Scientist: The target is a transcriptional regulator from Bacteroidota, possibly just one domain of it: MEKDTTIAEEVLCKSRILAIKDTSDILCGKWKIFILGTLLVTGKMRFMELLHTIDGIGKKMLSKELHDLELNGLIHRTEIKTKPITVEYQLSKQGKTLSKLIEEMITWGSQYRKDLLNLHEKKMNTEI

The starting design is a 64-residue minibinder: SSSSSSSVEAKLRLLRRWLALAFALMLAREAARGDGPPSEEEIEREARRAFDRVRRVVERRAAQ

How does it sit?

Colleague: Every structure and binding outcome here is computed, not measured. The binder's first helix lays W18 against target L36, G37, L40, L98, S99 and I102, while its R17 pairs with target E103. Binder K11, L15 and V58 surround target V41, and binder L19, F23 and A50 meet target F34. From the second helix, R49 and R61 form salt bridges with target D55 and E49, respectively.

Scientist: Each step mutates the incumbent, the best binder so far. True or false: with D35P, it no longer binds as well.

Colleague: True, it is predicted to bind less well, so the start stays. Neither loop residue keeps contact with the target, so contacts don't explain the loss.

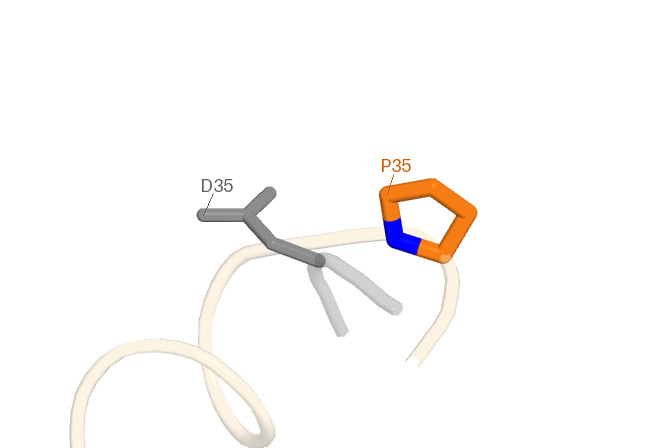
D35P, with the old binder overlaid on the new pose and no target residue near enough to draw; close-ups show old side chains gray, new ones orange and target residues blue. Dashes in these pictures mark polar contacts in a single prediction; the discussion ignores those that don't recur across predictions.

Scientist: Is the binder worse after A50W/V58F?

Colleague: Yes, far worse in the prediction, with no reliable placement. Binder A50 and V58 rest on target F34 and V41. Aromatic rings may not fit there, though either mutation could be responsible.

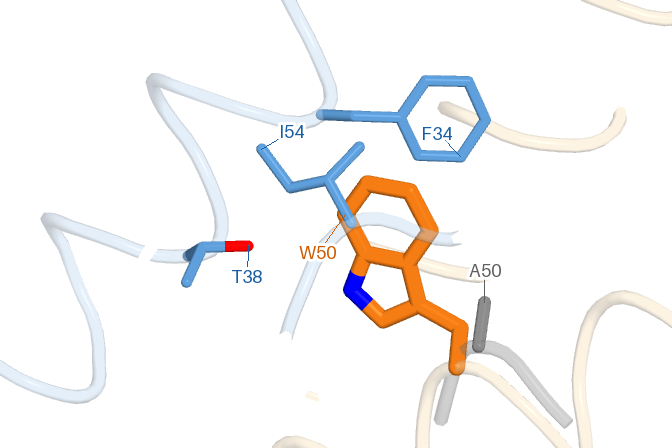
A50W beside target F34, T38 and I54.

Scientist: Is S7E/L14E a weaker or stronger partner?

Colleague: Stronger, the predictions suggest, and it becomes the incumbent. Binder E14 keeps leucine's contact with target L40 and adds a hydrogen bond to target S99: glutamate offers both a carbon stem and a polar tip. Position 7 has no lasting contact either way, but the two effects aren't separated.

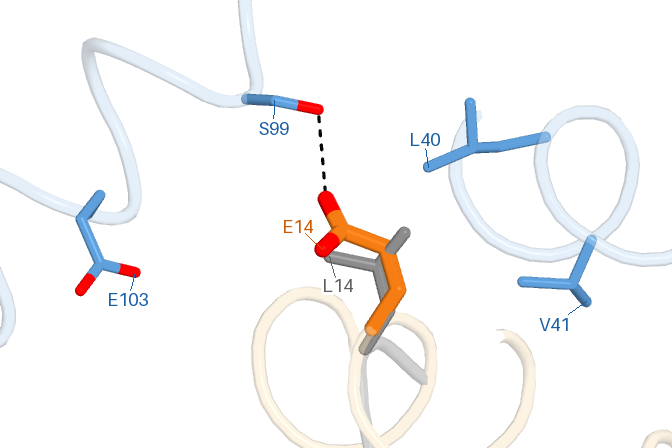
L14E with target L40, V41, S99 and E103.

Scientist: Is K11W/R17M/V58I/R61W stronger than the incumbent?

Colleague: No, it is predicted to be far weaker, and its pose is uncertain. Replacing the arginines removes the charges that pair with target E103 and E49, while binder W11 and I58 might crowd target V41.

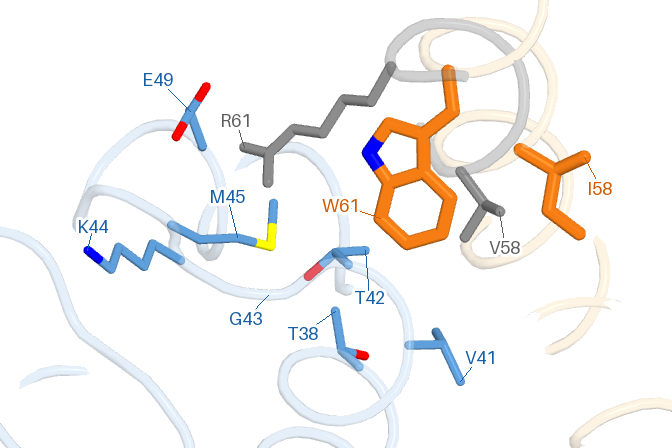
R61W and V58I, overlaid on the earlier design's pose, near target V41, T42, K44 and E49.

Scientist: Is R49H/V58N a stronger binder?

Colleague: No, it is computed to be much weaker, with no convincing bound arrangement. Histidine is probably a poor substitute in the salt bridge to target D55, and polar asparagine a poor match for target V41.

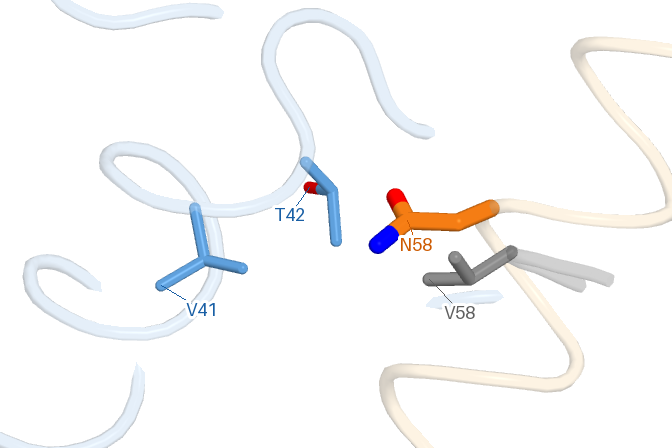
V58N beside target V41 and T42.

Scientist: True or false: R17V/R29F binds less well than the incumbent.

Colleague: True, predicted binding drops. Binder V17 still touches target I106 but cannot form the salt bridge to E103. Binder F29 only grazes target C28, where arginine donates a hydrogen bond to the backbone. Either polar loss could matter.

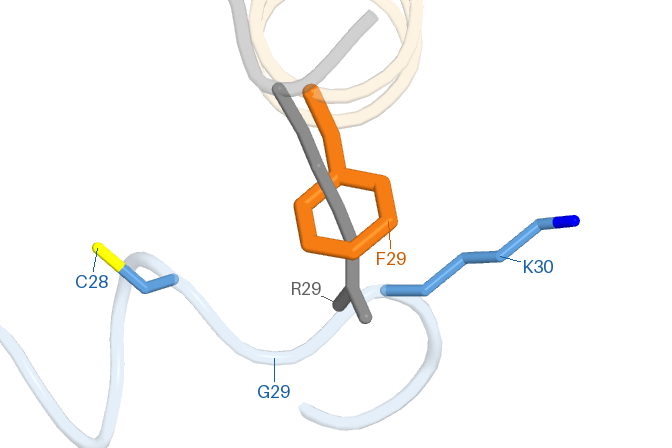
R29F near target C28, G29 and K30.

Scientist: Is the binder worse after L21F/A22V?

Colleague: Yes, far worse as modelled. Binder position 21 trades target I33 for L27 and I106 while keeping I102 and M105, and position 22 stays on target I33 and F34. Binder W18 loses a hydrogen bond to target S99, so the added bulk may shift the helix.

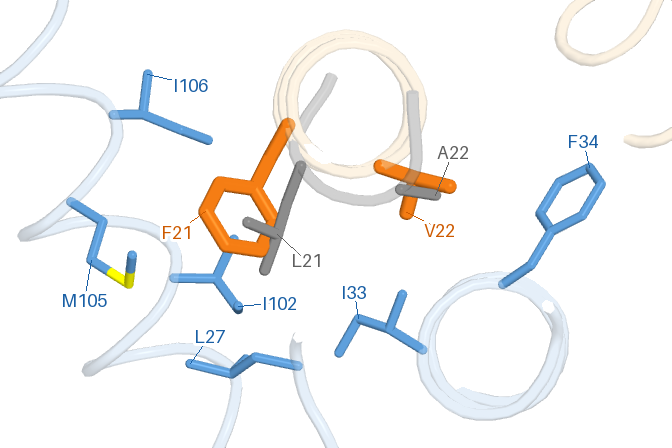
L21F and A22V among target L27, I33, F34, I102, M105 and I106.

Scientist: Is A20Q/L21V/M26Q/R53K a weaker or stronger partner?

Colleague: Stronger, by prediction, and all four mutations carry forward. Binder Q26 settles against target K30, which methionine only brushes. Binder K53 keeps the hydrogen bond to the target's H52 backbone and adds a salt bridge to D55. The smaller binder V21 exchanges target I33 for I106, and position 20 stays out of contact. No mutation can claim sole credit. Binder W18 loses its hydrogen bond here too, so that loss alone hardly explains the previous step.

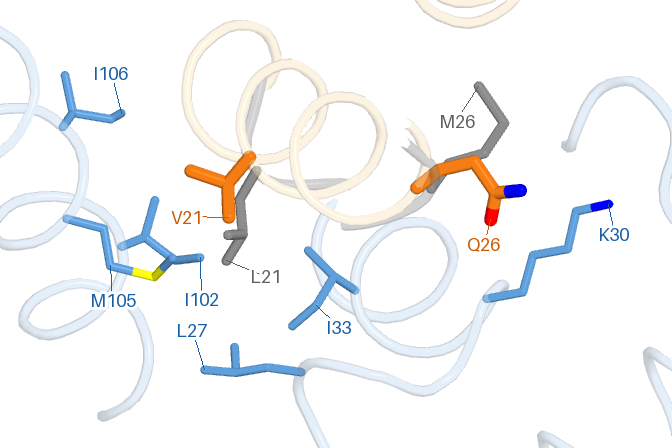
L21V and M26Q with target K30, I33, I102, M105 and I106.

Scientist: Is E14M/W18H/R29Y/R49T stronger than this incumbent?

Colleague: No, it is expected to be far weaker and cannot be placed with confidence. Histidine probably cannot cover tryptophan's broad, mostly nonpolar patch. The other mutations replace side chains that bond to target S99, C28 and D55.

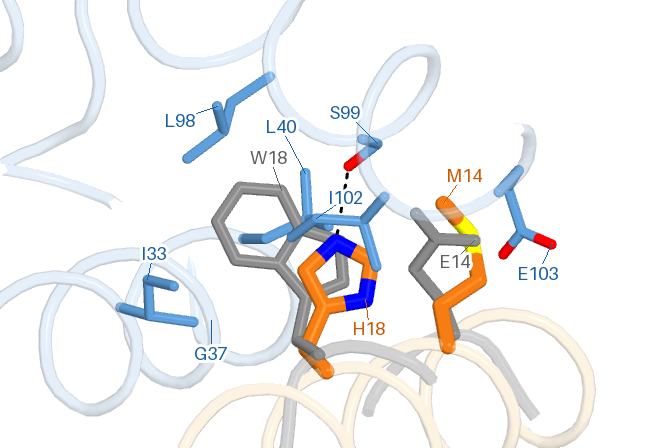
W18H and E14M near target G37, L40, L98, S99 and I102.

Scientist: Is K11R/V57L a stronger binder?

Colleague: No, much weaker in the prediction. Binder position 11 goes from resting on target V41 to hydrogen bonding with its backbone, and position 57 leaves target T42 and T53 for M45. The longer side chains may spoil a close fit.

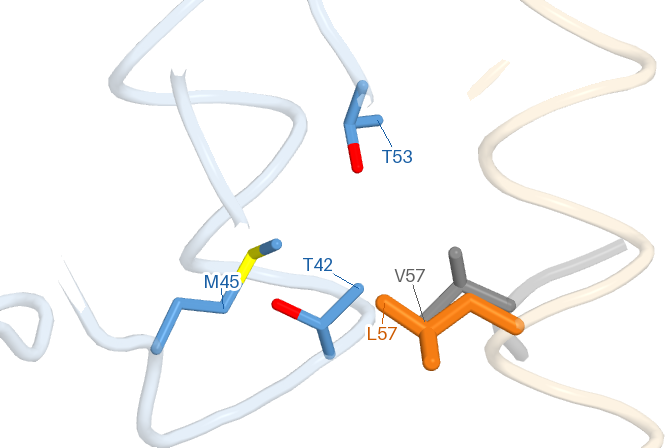
V57L with target T42, M45 and T53.

Scientist: True or false: with P37A, the binder no longer matches the incumbent.

Colleague: False; it is predicted to bind about as well, though the incumbent stays. Neither residue at this loop position steadily touches the target.

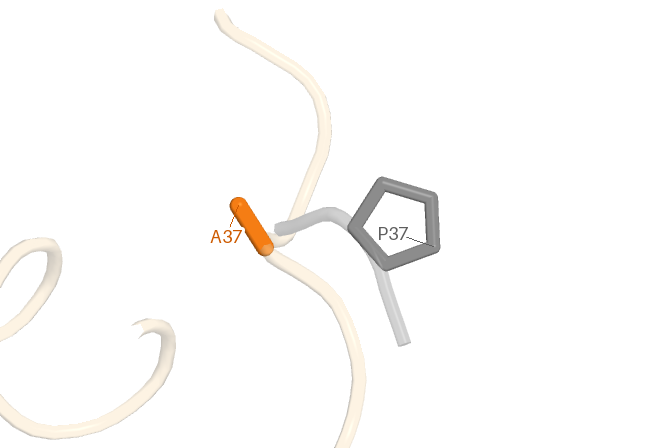
P37A, with no target residue close enough to draw.

Scientist: Is the binder worse after E14D/R17E/R49E/R61Q?

Colleague: Yes, computed binding is far worse. The salt bridges to target E103, D55 and E49 disappear, and the binder's new E49 puts a negative charge beside target D55, where repulsion is likely. The shorter binder D14 also loses the hydrogen bond to target S99.

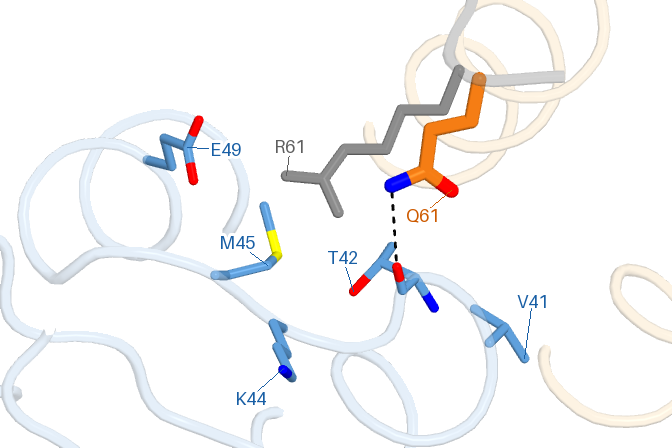
R61Q near target T42, K44 and E49.

Scientist: Is R17S/L19R/L25F/R49N a weaker or stronger partner?

Colleague: Far weaker, the predictions suggest. Binder F25 extends from target L27 to C28 and M105, but the salt bridges to target E103 and D55 are gone. Binder R19 also brings a charge against target F34, where leucine is probably better suited.

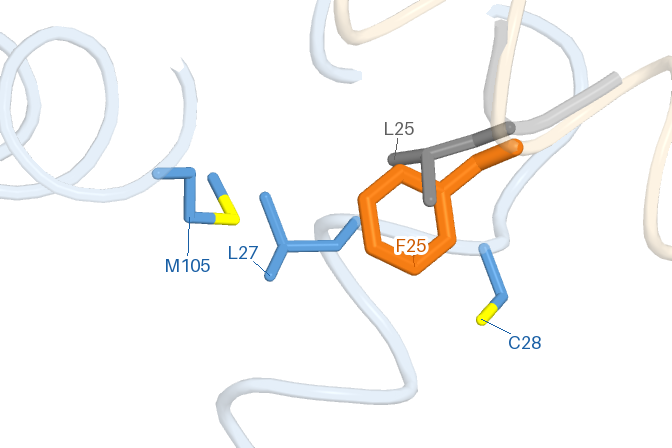
L25F with target L27, C28 and M105.

Scientist: Is L15M stronger than the incumbent?

Colleague: No, it is modelled as far weaker. Leucine sits against target V41, and methionine reaches target G37 and T38 as well. The contacts show no obvious defect; perhaps leucine's branched shape fits better.

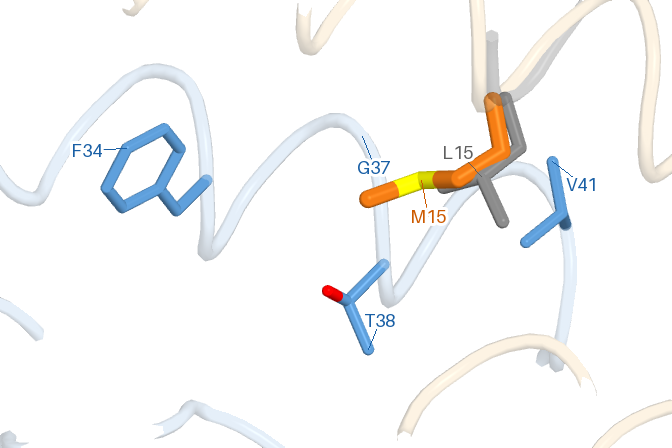
L15M beside target F34, G37, T38 and V41.

Scientist: Is L15Q/A22F/L25M/A50F a stronger binder?

Colleague: No, it is predicted to be much weaker, without a dependable pose. Rings replace the alanines facing target I33 and F34, which suggests crowding. But the leucines against target V41 and L27 change too, so the cause is unresolved.

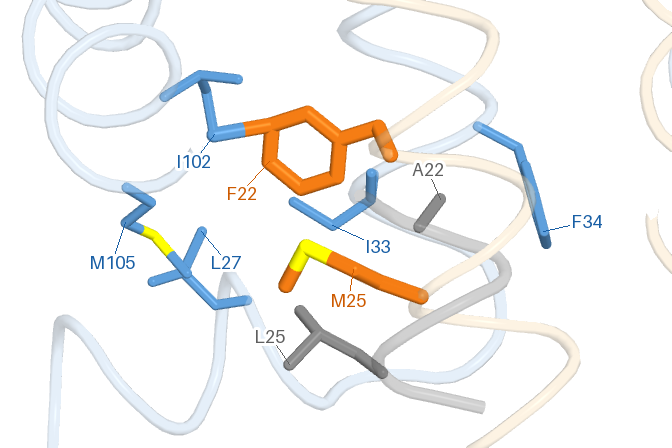
A22F and L25M near target L27, I33, F34, I102 and M105.

Scientist: True or false: L15Q alone binds less well than the incumbent.

Colleague: True, far less well by prediction. Glutamine keeps target V41 and adds G37, while binder V54 loses target T53. Since nonpolar methionine also does badly, I infer that shape matters here, beyond polarity.

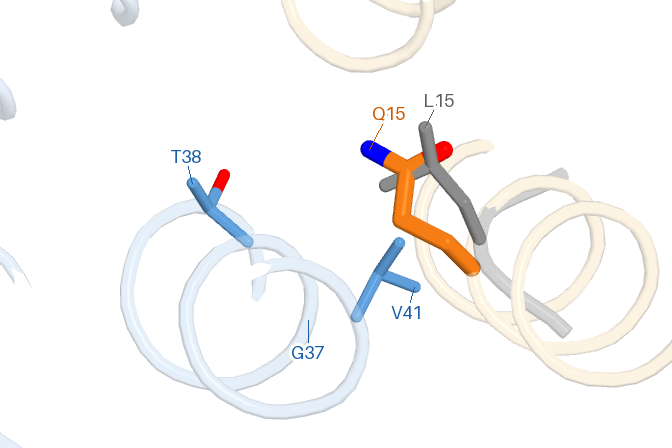
L15Q beside target G37, T38 and V41.

Scientist: Is the binder worse after L19M/F23L/R49F/V54Q?

Colleague: Yes, far worse as computed. Binder M19 stays on target F34, but binder L23 scarcely reaches that ring and A50 loses it. Binder F49 cannot form a salt bridge with target D55. A new hydrogen bond from binder Q54 to target T38 apparently doesn't compensate.

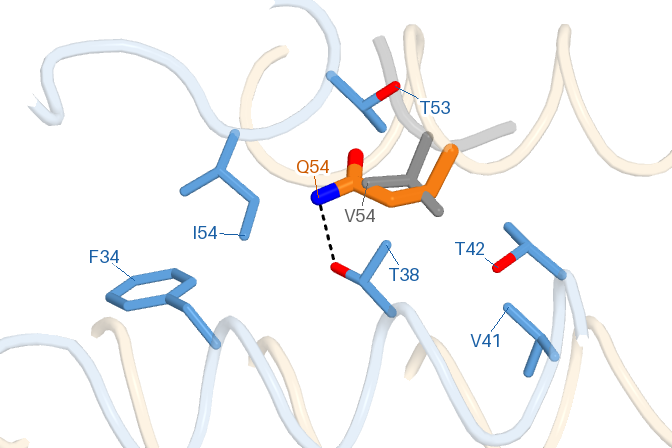
V54Q with target F34, T38 and T53.

Scientist: Is R16G a weaker or stronger partner?

Colleague: Stronger, according to the prediction, and it becomes the incumbent. Neither residue has a steady target contact. Elsewhere, binder Q26 gains a hydrogen bond to the target's K30 backbone, while binder R29 loses its bond to target C28 and meets G29. The effect seems indirect, and the contacts don't establish why.

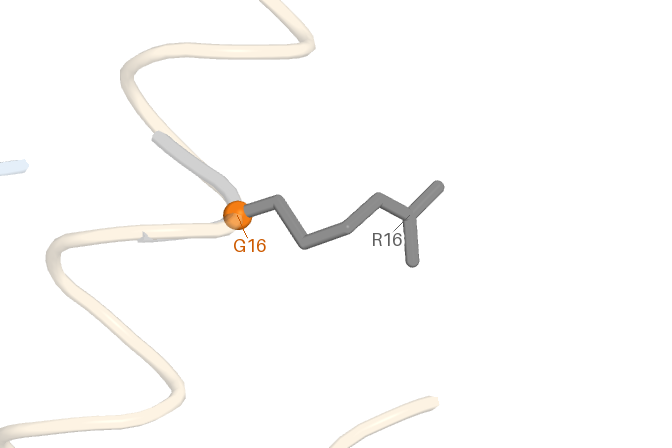
R16G, with no target residue close enough to draw.

Scientist: Which design is best overall?

Colleague: The one carrying S7E/L14E/R16G/A20Q/L21V/M26Q/R53K, predicted to bind far better than the start and with a confidently modelled interface: SSSSSSEVEAKLRELGRWLQVAFALQLAREAARGDGPPSEEEIEREARRAFDKVRRVVERRAAQ

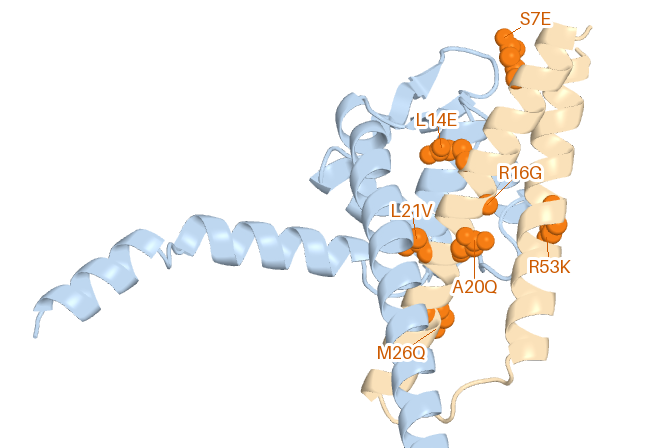
The final complex, with the target pale blue, the binder pale orange and side chains that differ from the start as orange spheres.

Scientist: So what does this target want from a binder?

Colleague: The predictions favor a closely fitted nonpolar center: binder W18 across the patch around target L40 and I102, binder L15 and V58 on target V41, and binder L19, A22 and A50 around target F34. Compact valines suit binder positions 21, 54 and 57. Leucine at 15 has the clearest support, since the other interface positions change only in groups.

Around that center, they favor positive side chains at binder 17, 49, 53 and 61, facing target E103, D55 and E49, and polar ones long enough to hydrogen bond, as binder E14 does with target S99 and binder Q26 with the target's K30 backbone. Glycine at binder 16 is favored for unclear reasons. They argue against proline at 35, enlarging the alanines at 22 and 50, and removing or reversing the positive charges at the interface. Touching more of the target is no guarantee of better predicted binding.